# Mutating an antibody Fv against a Neptuniibacter LUD domain-containing protein

Target, a LUD domain-containing protein from Neptuniibacter: MEKLKRKLSLLNVPVYEIQEDSELTNVLYQHLDQLGEELVSAPLKLYFGTHNVDAATSDNQLNVIVFQTLLAVEESSILFVDKGVNDNINLLNVSHYSALIVQERNIVDSIEVALHRISSASGYYNNYMEIISPDSIPSNSIIIIKKD

Starting Fv, with VH and VL each numbered sequentially: VH: DVQLQESGPSLVKPSQTLSLTCSVTGDSVTSQSWSWIRKFPGNRLEYMGYVSKSGSAYYNPSLKSRISITRDTSKNQYYLDLNSVTTEDTATYYCANGRLYYWGQGTLVTVSA VL: DIVLTQSPATLSVTPGNSVSLSCRASQSVDPVLHWYQQKSHESPRLLIKFANTRMSGIPSRFSGSGSGTDFTLSINSVETEDFGMYFCQQKLRRPRTFGGGTKLEIK

Here is the predicted structure of the unmutated complex.
Amino acid sequence: MEKLKRKLSLLNVPVYEIQEDSELTNVLYQHLDQLGEELVSAPLKLYFGTHNVDAATSDNQLNVIVFQTLLAVEESSILFVDKGVNDNINLLNVSHYSALIVQERNIVDSIEVALHRISSASGYYNNYMEIISPDSIPSNSIIIIKKD
Amino acid sequence: DVQLQESGPSLVKPSQTLSLTCSVTGDSVTSQSWSWIRKFPGNRLEYMGYVSKSGSAYYNPSLKSRISITRDTSKNQYYLDLNSVTTEDTATYYCANGRLYYWGQGTLVTVSA
Amino acid sequence: DIVLTQSPATLSVTPGNSVSLSCRASQSVDPVLHWYQQKSHESPRLLIKFANTRMSGIPSRFSGSGSGTDFTLSINSVETEDFGMYFCQQKLRRPRTFGGGTKLEIK
């Protein structure tokens, strides 16, 4: 995962590590604090999985959409993001904050290994998936690596 | 190393405007938000407001009609103006960055006739 | 405005003993609760951010805990340089507010 983190860092993509899901809110608040002091002046609300794109951030509530990644490629930092059954969310044009959760065990060495795993896994063929290159990650998104 | 230094009068008469300057070194005044805080006799702290990276300001509602926080990017300074002061505005005034990681030394301002 | 109530107002301790300082909020501020130290004739210094994250350079004898409305700053084995004022601050809701402080003094 060190190549992944280094490449994302060179592209100014925020990356954080957690061990437990309970750490997620604190990490998001600390990240938003770094973006601007005014951003941390409202309660944080997380939206998981399939989500209505009409949920907007307001002065009284900061909304973050949380996505799981199926696989992350160590060599190239390409992400395979699970969108579930909801295809109306476009990660490339998201105007709200989002967090992309990468499980450490789902970081693979190369695109060839990633494609092999996808072809071997029957559970993803009915879900929508988005393949994101590291230079296309939106500026209001962060990467959260969950350690095993 | 970010450093902040307050400057301005130590004595202000009631009904006048209290004007303070914060000089910032080690960072640009446009790189983050910058705050004013005051400490009253009796150790009560009050967050007064900030000027943001974009130059817009936020003011504590308790001060909203009297306070102005501005900046000068060419001098790398930001300012506090507090209008119509009373003896209740006697306090030590601090400048700090928006996250309150770096604070100035503080300057005591006494409001008396 | 969110009121932060710190207790006790004054805490007398012999160096080497451990202490806990309380900060209670009028509504949840979790996790955006910070702790500052202010020694005599000095500016405040940020010790703990986001309830439990110690700032770089702060000794490990300082730790923060708590959630929701109840937060604690703990100092294990107080040293003579630790005496002074301690303030909590919330930044979750505007206006940002400070607690009234706890004075830590030598017994």

All structures and binding effects here were computed rather than measured, and may be mistaken.

## Candidate 1: VH K53→R + VL P31→Y

Relative to the starting design, VH K53→R + VL P31→Y was predicted to favor complex formation. The start had no reliable placement on the target. Now VL Y31, in CDR-L1, lay against target helix residues T25 and N26, while VH R53, in CDR-H2, grazed target L35, G36 and E38. Tyrosine's broad ring plausibly offered a better packing surface than proline, though neither mutation was tested alone. This candidate became the template, the best design so far and the basis for further mutations.

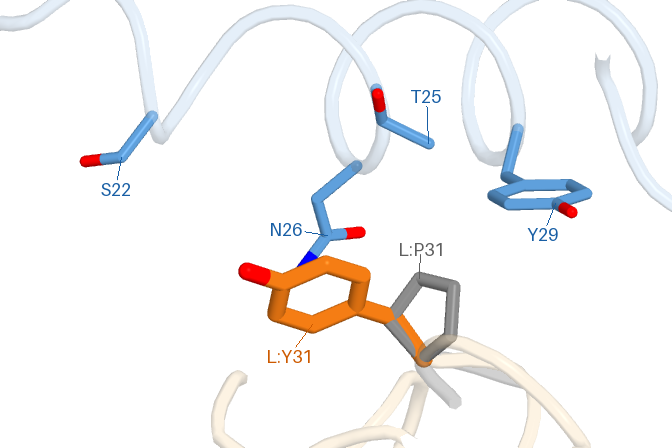
VL P31→Y beside target S22, T25, N26 and Y29, with the old side chain gray, the new one orange and target residues blue. In every panel, a dashed line is a polar contact in that particular model; the discussion ignores those that don't recur across predictions.

## Candidate 2: VH S54→D + VH R99→N

The predicted effect of VH S54→D + VH R99→N on binding was severely detrimental. VH R99, in CDR-H3, had formed a salt bridge with target D33, hydrogen-bonded to its backbone and rested against target E37. VH S54, in CDR-H2, had made no lasting contact. The candidate could not be reliably placed, perhaps because it lost a positive charge and gained a negative one against an acidic site. The template was kept.

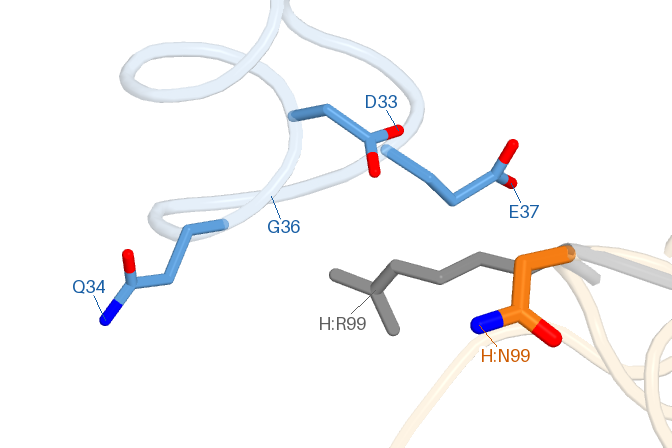
VH R99→N, overlaid on the template's pose, near target D33, Q34, G36 and E37.

## Candidate 3: VL T53→G + VL R93→K

Following VL T53→G + VL R93→K, the binder was expected to bind far less tightly, and both mutations were dropped. VL T53, in CDR-L2, had hydrogen-bonded to target Q30, and VL R93, in CDR-L3, had leaned on target P43. No convincing complex emerged. Glycine lacks threonine's hydroxyl and loosens the backbone, making it a likelier cause than the charge-preserving lysine.

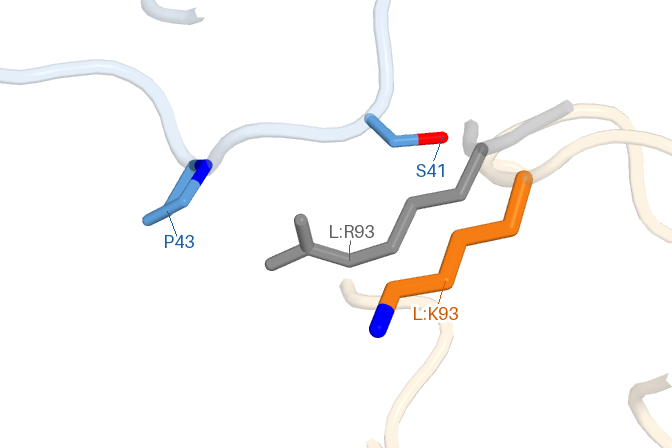
VL R93→K beside target S41 and P43.

## Candidate 4: VH R99→K + VL K91→H

With VH R99→K + VL K91→H, modelled target engagement fell far below that of the template, which was retained. VH R99 had paired with target D33, and VL K91, in CDR-L3, with both target D33 and E37. Lysine keeps arginine's charge but not its hydrogen-bonding geometry, and histidine is short and mostly uncharged. Disturbing these salt bridges together may explain why no dependable binding mode remained.

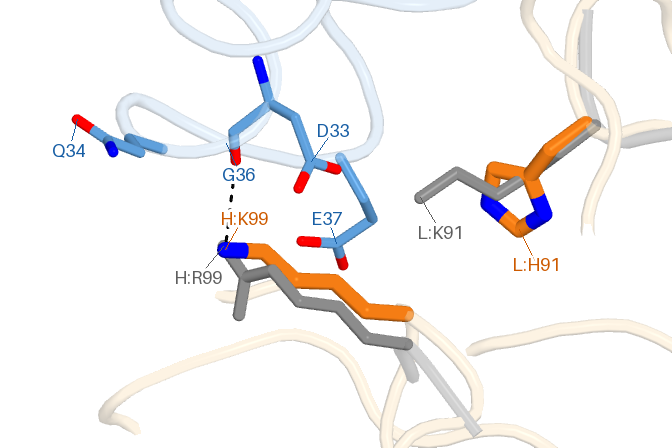
VH R99→K + VL K91→H near target D33, Q34, G36 and E37.

## Candidate 5: VH Y101→D + VL K49→N

The computed interaction of the VH Y101→D + VL K49→N variant lost much of the template's strength. VH Y101, in CDR-H3, had only brushed target D33, as framework residue VL K49 had target Q30. Such light contacts hardly explained the loss of a credible complex, although a new carboxylate near target D33 could have been repelled. Neither mutation was kept.

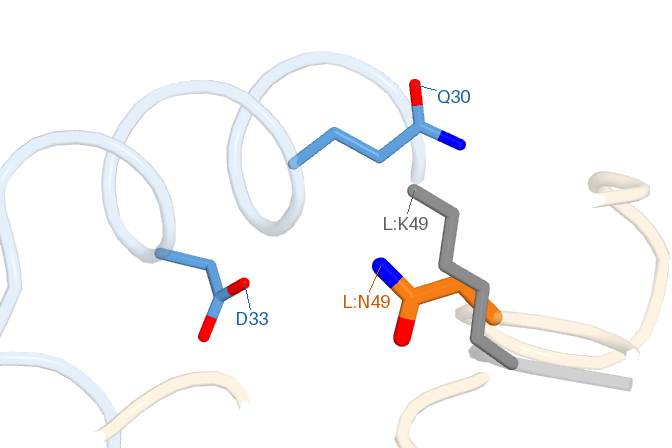
VL K49→N beside target Q30 and D33.

## Candidate 6: VH S33→D + VH Y101→A + VL L92→Y + VL R94→H

The effect of VH S33→D + VH Y101→A + VL L92→Y + VL R94→H on predicted binding was strongly negative. VH S33, in CDR-H1, had hydrogen-bonded to target E37, and VL L92, in CDR-L3, had nestled against target Y29, A42 and P43. VH Y101 and VL R94 had skimmed target D33 and E38, respectively. The new placement was uncertain, but aspartate may have repelled target E37, and tyrosine may have crowded leucine's site. The template stood.

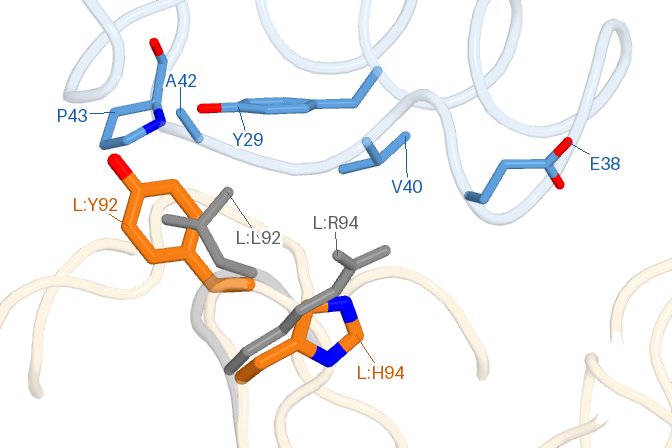
VL L92→Y + VL R94→H, overlaid on the template's pose, near target Y29, E38, V40, A42 and P43.

## Candidate 7: VL L92→S + VL R96→Y

Relative to the template, VL L92→S + VL R96→Y was predicted to strongly disfavor complex formation, and the pair was discarded. Within CDR-L3, VL L92 had covered the nonpolar patch of target Y29, A42 and P43, and VL R96 had formed a salt bridge with target E37. Serine is small and polar and tyrosine is uncharged, so probably neither could take over, consistent with the lack of a clear pose.

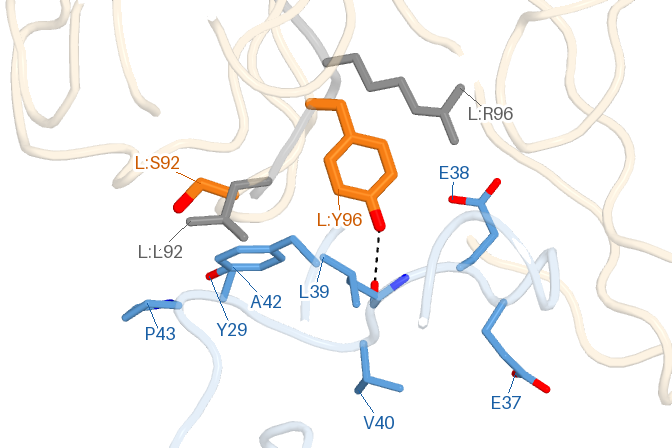
VL L92→S + VL R96→Y near target Y29, E37, A42 and P43.

## Candidate 8: VH R53→K + VL R93→G

The computed effect of VH R53→K + VL R93→G on binding was about neutral, so the template stayed. The restored VH K53 grazed only target E38, and VL G93 gave up the packing against target P43. Elsewhere, VH S33 gained a backbone hydrogen bond to target E37. Neither arginine appeared essential here, which pointed to VL Y31 as the likelier source of the gain in candidate 1.

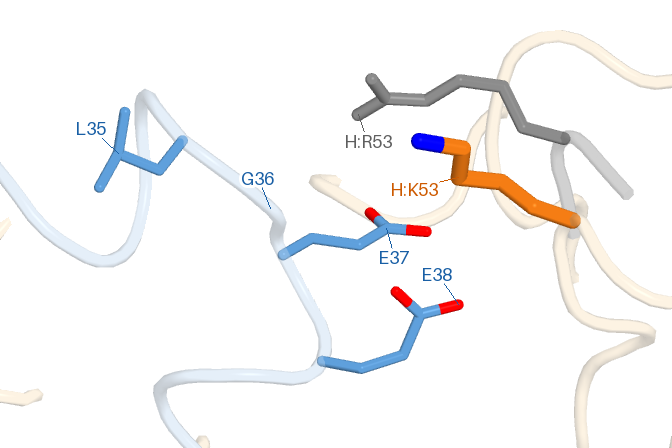
VH R53→K beside target L35, G36, E37 and E38.

## Candidate 9: VL K91→R + VL R93→G

After VL K91→R + VL R93→G, the binder was expected to hold the target much less tightly, and the template was unchanged. VL K91 had bridged target D33 and E37, and VL R93 had lain against target P43; the candidate had no trustworthy pose. Arginine preserved the charge at VL 91, and the glycine had been tolerated in candidate 8, so the contacts did not readily explain this result.

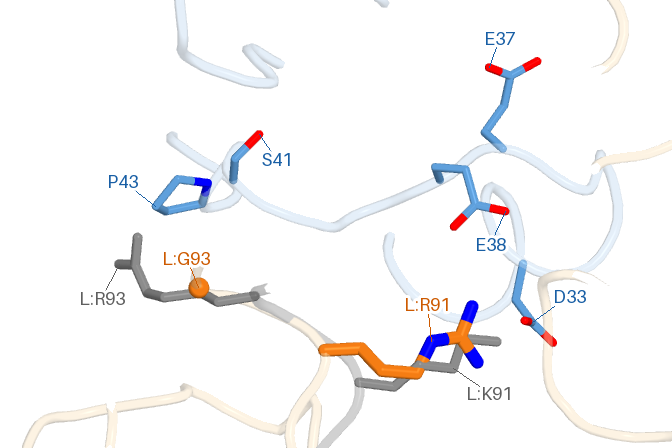
VL K91→R + VL R93→G near target D33, E37, E38, S41 and P43.

## Candidate 10: VL D30→M + VL F50→H

Predicted target engagement was sharply reduced by VL D30→M + VL F50→H. VL D30, in CDR-L1, had hydrogen-bonded to target Y29. VL F50, in CDR-L2, had stretched across target helix residues Y29, Q30 and D33, with its backbone hydrogen-bonded to target N26. Methionine is a poor hydrogen-bond acceptor, and histidine is smaller and more polar than phenylalanine, so either could have unsettled the complex. Both were dropped.

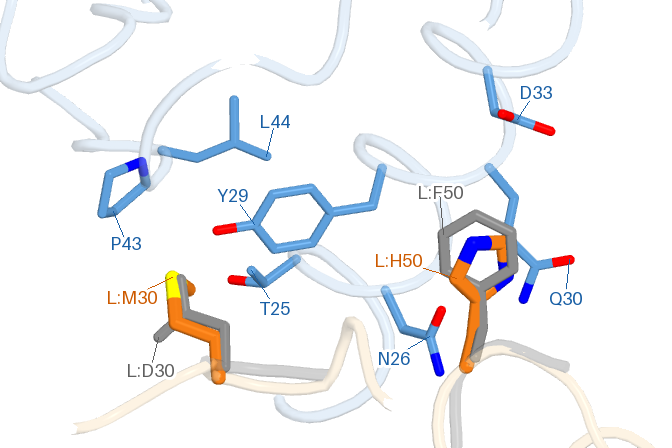
VL D30→M + VL F50→H, overlaid on the template's pose, near target N26, Y29, Q30 and D33.

## Candidate 11: VL Y31→E + VL F50→Y

The modelled interaction of the VL Y31→E + VL F50→Y variant was far weaker than that of the template, which remained in place. Both original rings had rested on the target helix, VL Y31 at T25 and N26 and VL F50 at Y29, Q30 and D33. No firm pose survived. Glutamate presumably sacrificed aromatic packing, while the hydroxyl added at VL 50 may have lacked room or a partner.

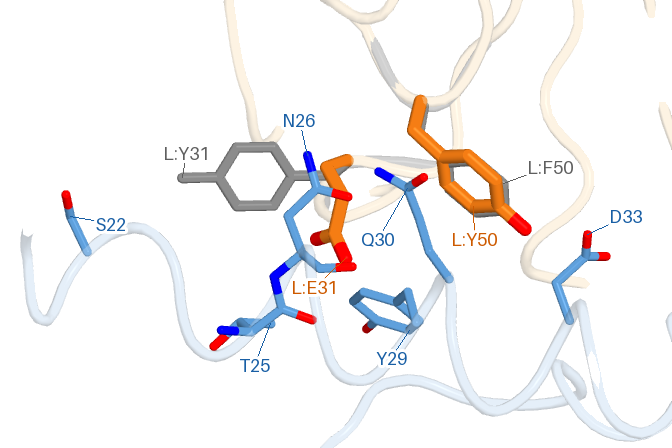
VL Y31→E + VL F50→Y, overlaid on the template's pose, near target T25, N26, Y29, Q30 and D33.

## Candidate 12: VH Y50→N + VL K91→R

The effect of VH Y50→N + VL K91→R on predicted binding was positive, and this candidate became the template. VH Y50, in CDR-H2, had brushed target E38, whereas VH N50 made no persistent contact. VL R91 kept the salt bridge to target D33 but lost lysine's contacts with target E37. These losses did not explain the gain. Since the same arginine had appeared in candidate 9, its partner mutation evidently mattered; perhaps the smaller VH residue made room for it.

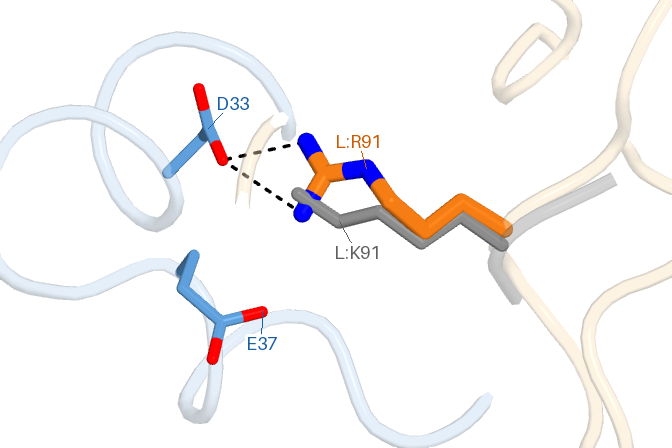
VL K91→R beside target D33 and E37.

## Candidate 13: VH R99→E + VL F50→D

Compared with the new template, VH R99→E + VL F50→D was computed to heavily disfavor complex formation. VH R99 had still formed its salt bridge with target D33, and VL F50 had covered target Y29, Q30 and D33. Putting carboxylates at two positions facing the same aspartate probably traded attraction and packing for repulsion. No reliable complex resulted, and neither mutation was kept.

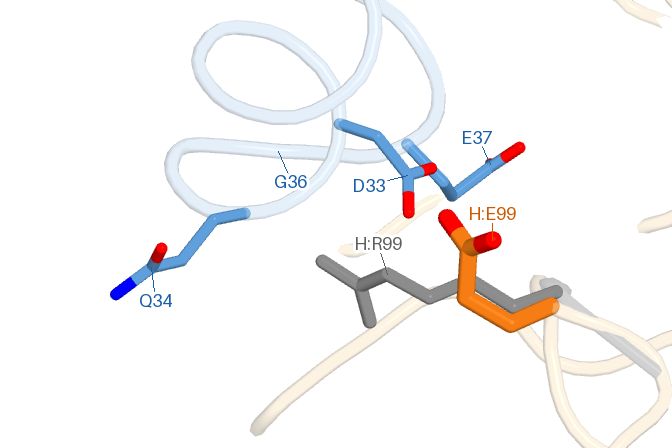
VH R99→E, overlaid on the template's pose, near target D33, Q34, G36 and E37.

## Candidate 14: VH Y58→D + VH R99→N + VL R93→M + VL R96→K

The predicted effect of VH Y58→D + VH R99→N + VL R93→M + VL R96→K on binding was favorable, and all four entered the template. VL R96 had by then been only grazing target E37, whereas VL K96 formed a salt bridge with it. VH N99 kept just faint contact with target D33 and E37, losing arginine's salt bridge and hydrogen bond. VL M93 touched target P43 more lightly than arginine had, and VH 58, in CDR-H2, had no stable contact before or after.

The renewed salt bridge may have offset the losses, but no mutation could be credited individually. VH R99→N had also been part of candidate 2, so the need for that arginine apparently depended on the surrounding sequence.

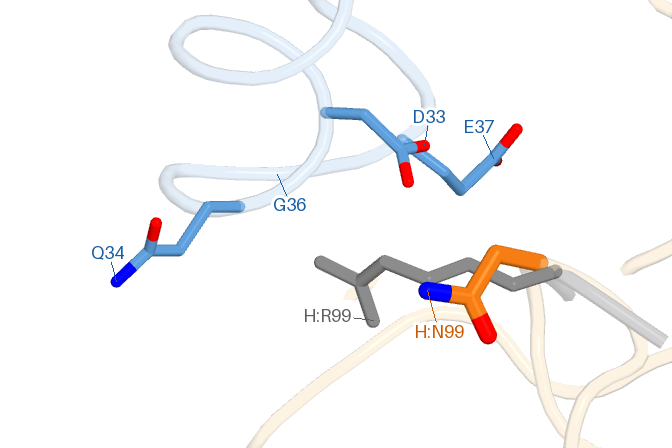
VH R99→N beside target D33, Q34, G36 and E37.

## Candidate 15: VH N99→I + VH Y101→F

Following VH N99→I + VH Y101→F, the binder was expected to bind far more loosely, and the template was kept. In that template, VH Y101 hydrogen-bonded to target D33, while VH N99 skimmed target D33 and E37. Phenylalanine lacks tyrosine's hydroxyl, and isoleucine offers carboxylates no polar partner. Making CDR-H3 more hydrophobic opposite these charges may explain why its placement became uncertain.

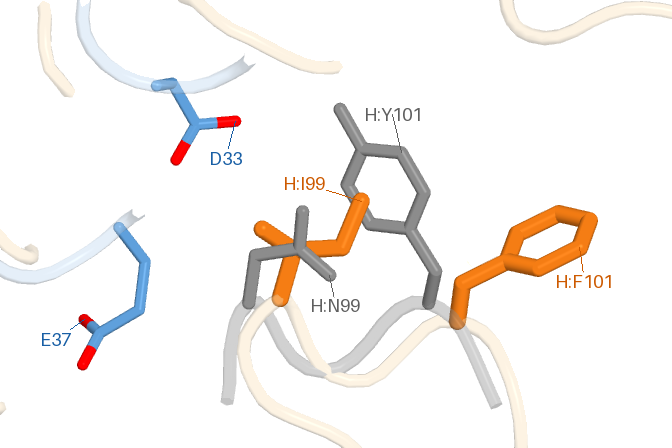
VH N99→I + VH Y101→F, overlaid on the template's pose, near target D33 and E37.

## Candidate 16: VH N99→D + VL F50→L

With VH N99→D + VL F50→L, computed target engagement was greatly reduced, and neither mutation was carried forward. No clear pose emerged. VH N99 had sat at the edge of target D33 and E37, where aspartate would probably be repelled. Leucine preserved the hydrophobic character of VL F50 but lacked the flat ring that had spanned target Y29, Q30 and D33.

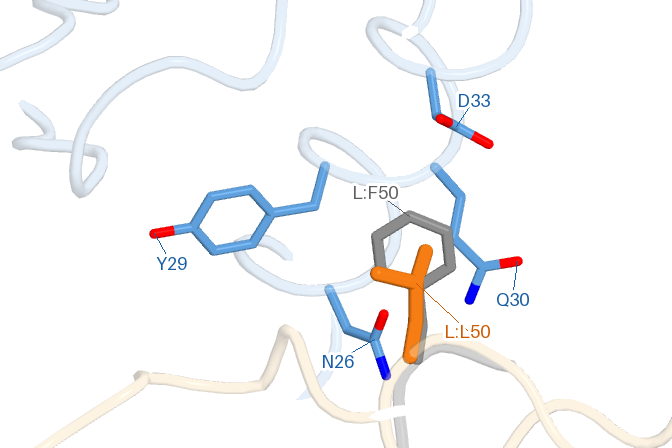
VL F50→L, overlaid on the template's pose, near target N26, Y29, Q30 and D33.

## The final design

Candidate 14 was the best overall, with a confidently modelled interface and far better predicted binding than the start. It carried VH Y50→N + K53→R + Y58→D + R99→N and VL P31→Y + K91→R + R93→M + R96→K.

Final sequence: VH: DVQLQESGPSLVKPSQTLSLTCSVTGDSVTSQSWSWIRKFPGNRLEYMGNVSRSGSADYNPSLKSRISITRDTSKNQYYLDLNSVTTEDTATYYCANGNLYYWGQGTLVTVSA VL: DIVLTQSPATLSVTPGNSVSLSCRASQSVDYVLHWYQQKSHESPRLLIKFANTRMSGIPSRFSGSGSGTDFTLSINSVETEDFGMYFCQQRLMRPKTFGGGTKLEIK

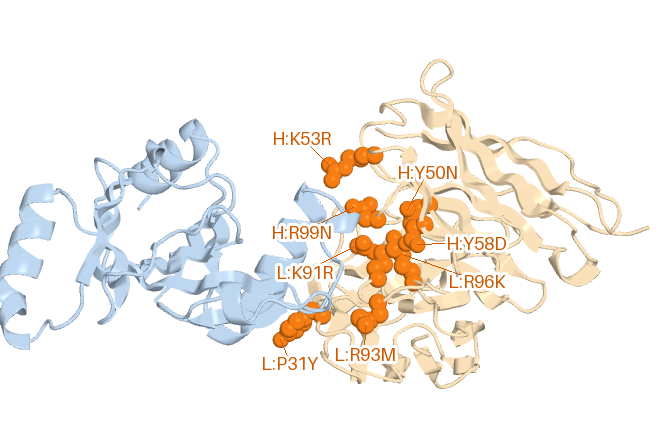
The whole final complex, with the target pale blue, the binder pale orange and side chains that differ from the start as orange spheres.

## What the target wanted from a binder

The predictions favored aromatic and nonpolar packing around target Y29, supplied by VL. The rings of VL Y31 and F50 lay along the helix, VL V32 met target Y29 and V40, and VL L92 covered target Y29, A42 and P43. Small polar side chains bordered this patch, with VL D30, N52 and T53 hydrogen-bonding to target Y29, N26 and Q30, respectively.

They also favored positive charges and hydrogen-bond donors opposite the target's acidic stretch. Target D33 was held by VL R91 and VH Y101, target E37 by VL K96 and VH S33, and target E38 by VH R53, which also bonded to the backbone of target L35. Placement seemed to matter more than total charge, since candidate 14 improved while becoming less positive.

The predictions disfavored candidates with acidic residues at VH 33, 99 or 101 or at VL 31 or 50, although aspartate was accepted at VH 58, which made no steady contact. Every candidate that replaced VL F50, VL L92 or VH Y101 also fared far worse. Because mutations always came in groups, these preferences remained inferences, and VL K91→R and VH R99→N showed that one mutation could accompany either a predicted gain or a loss.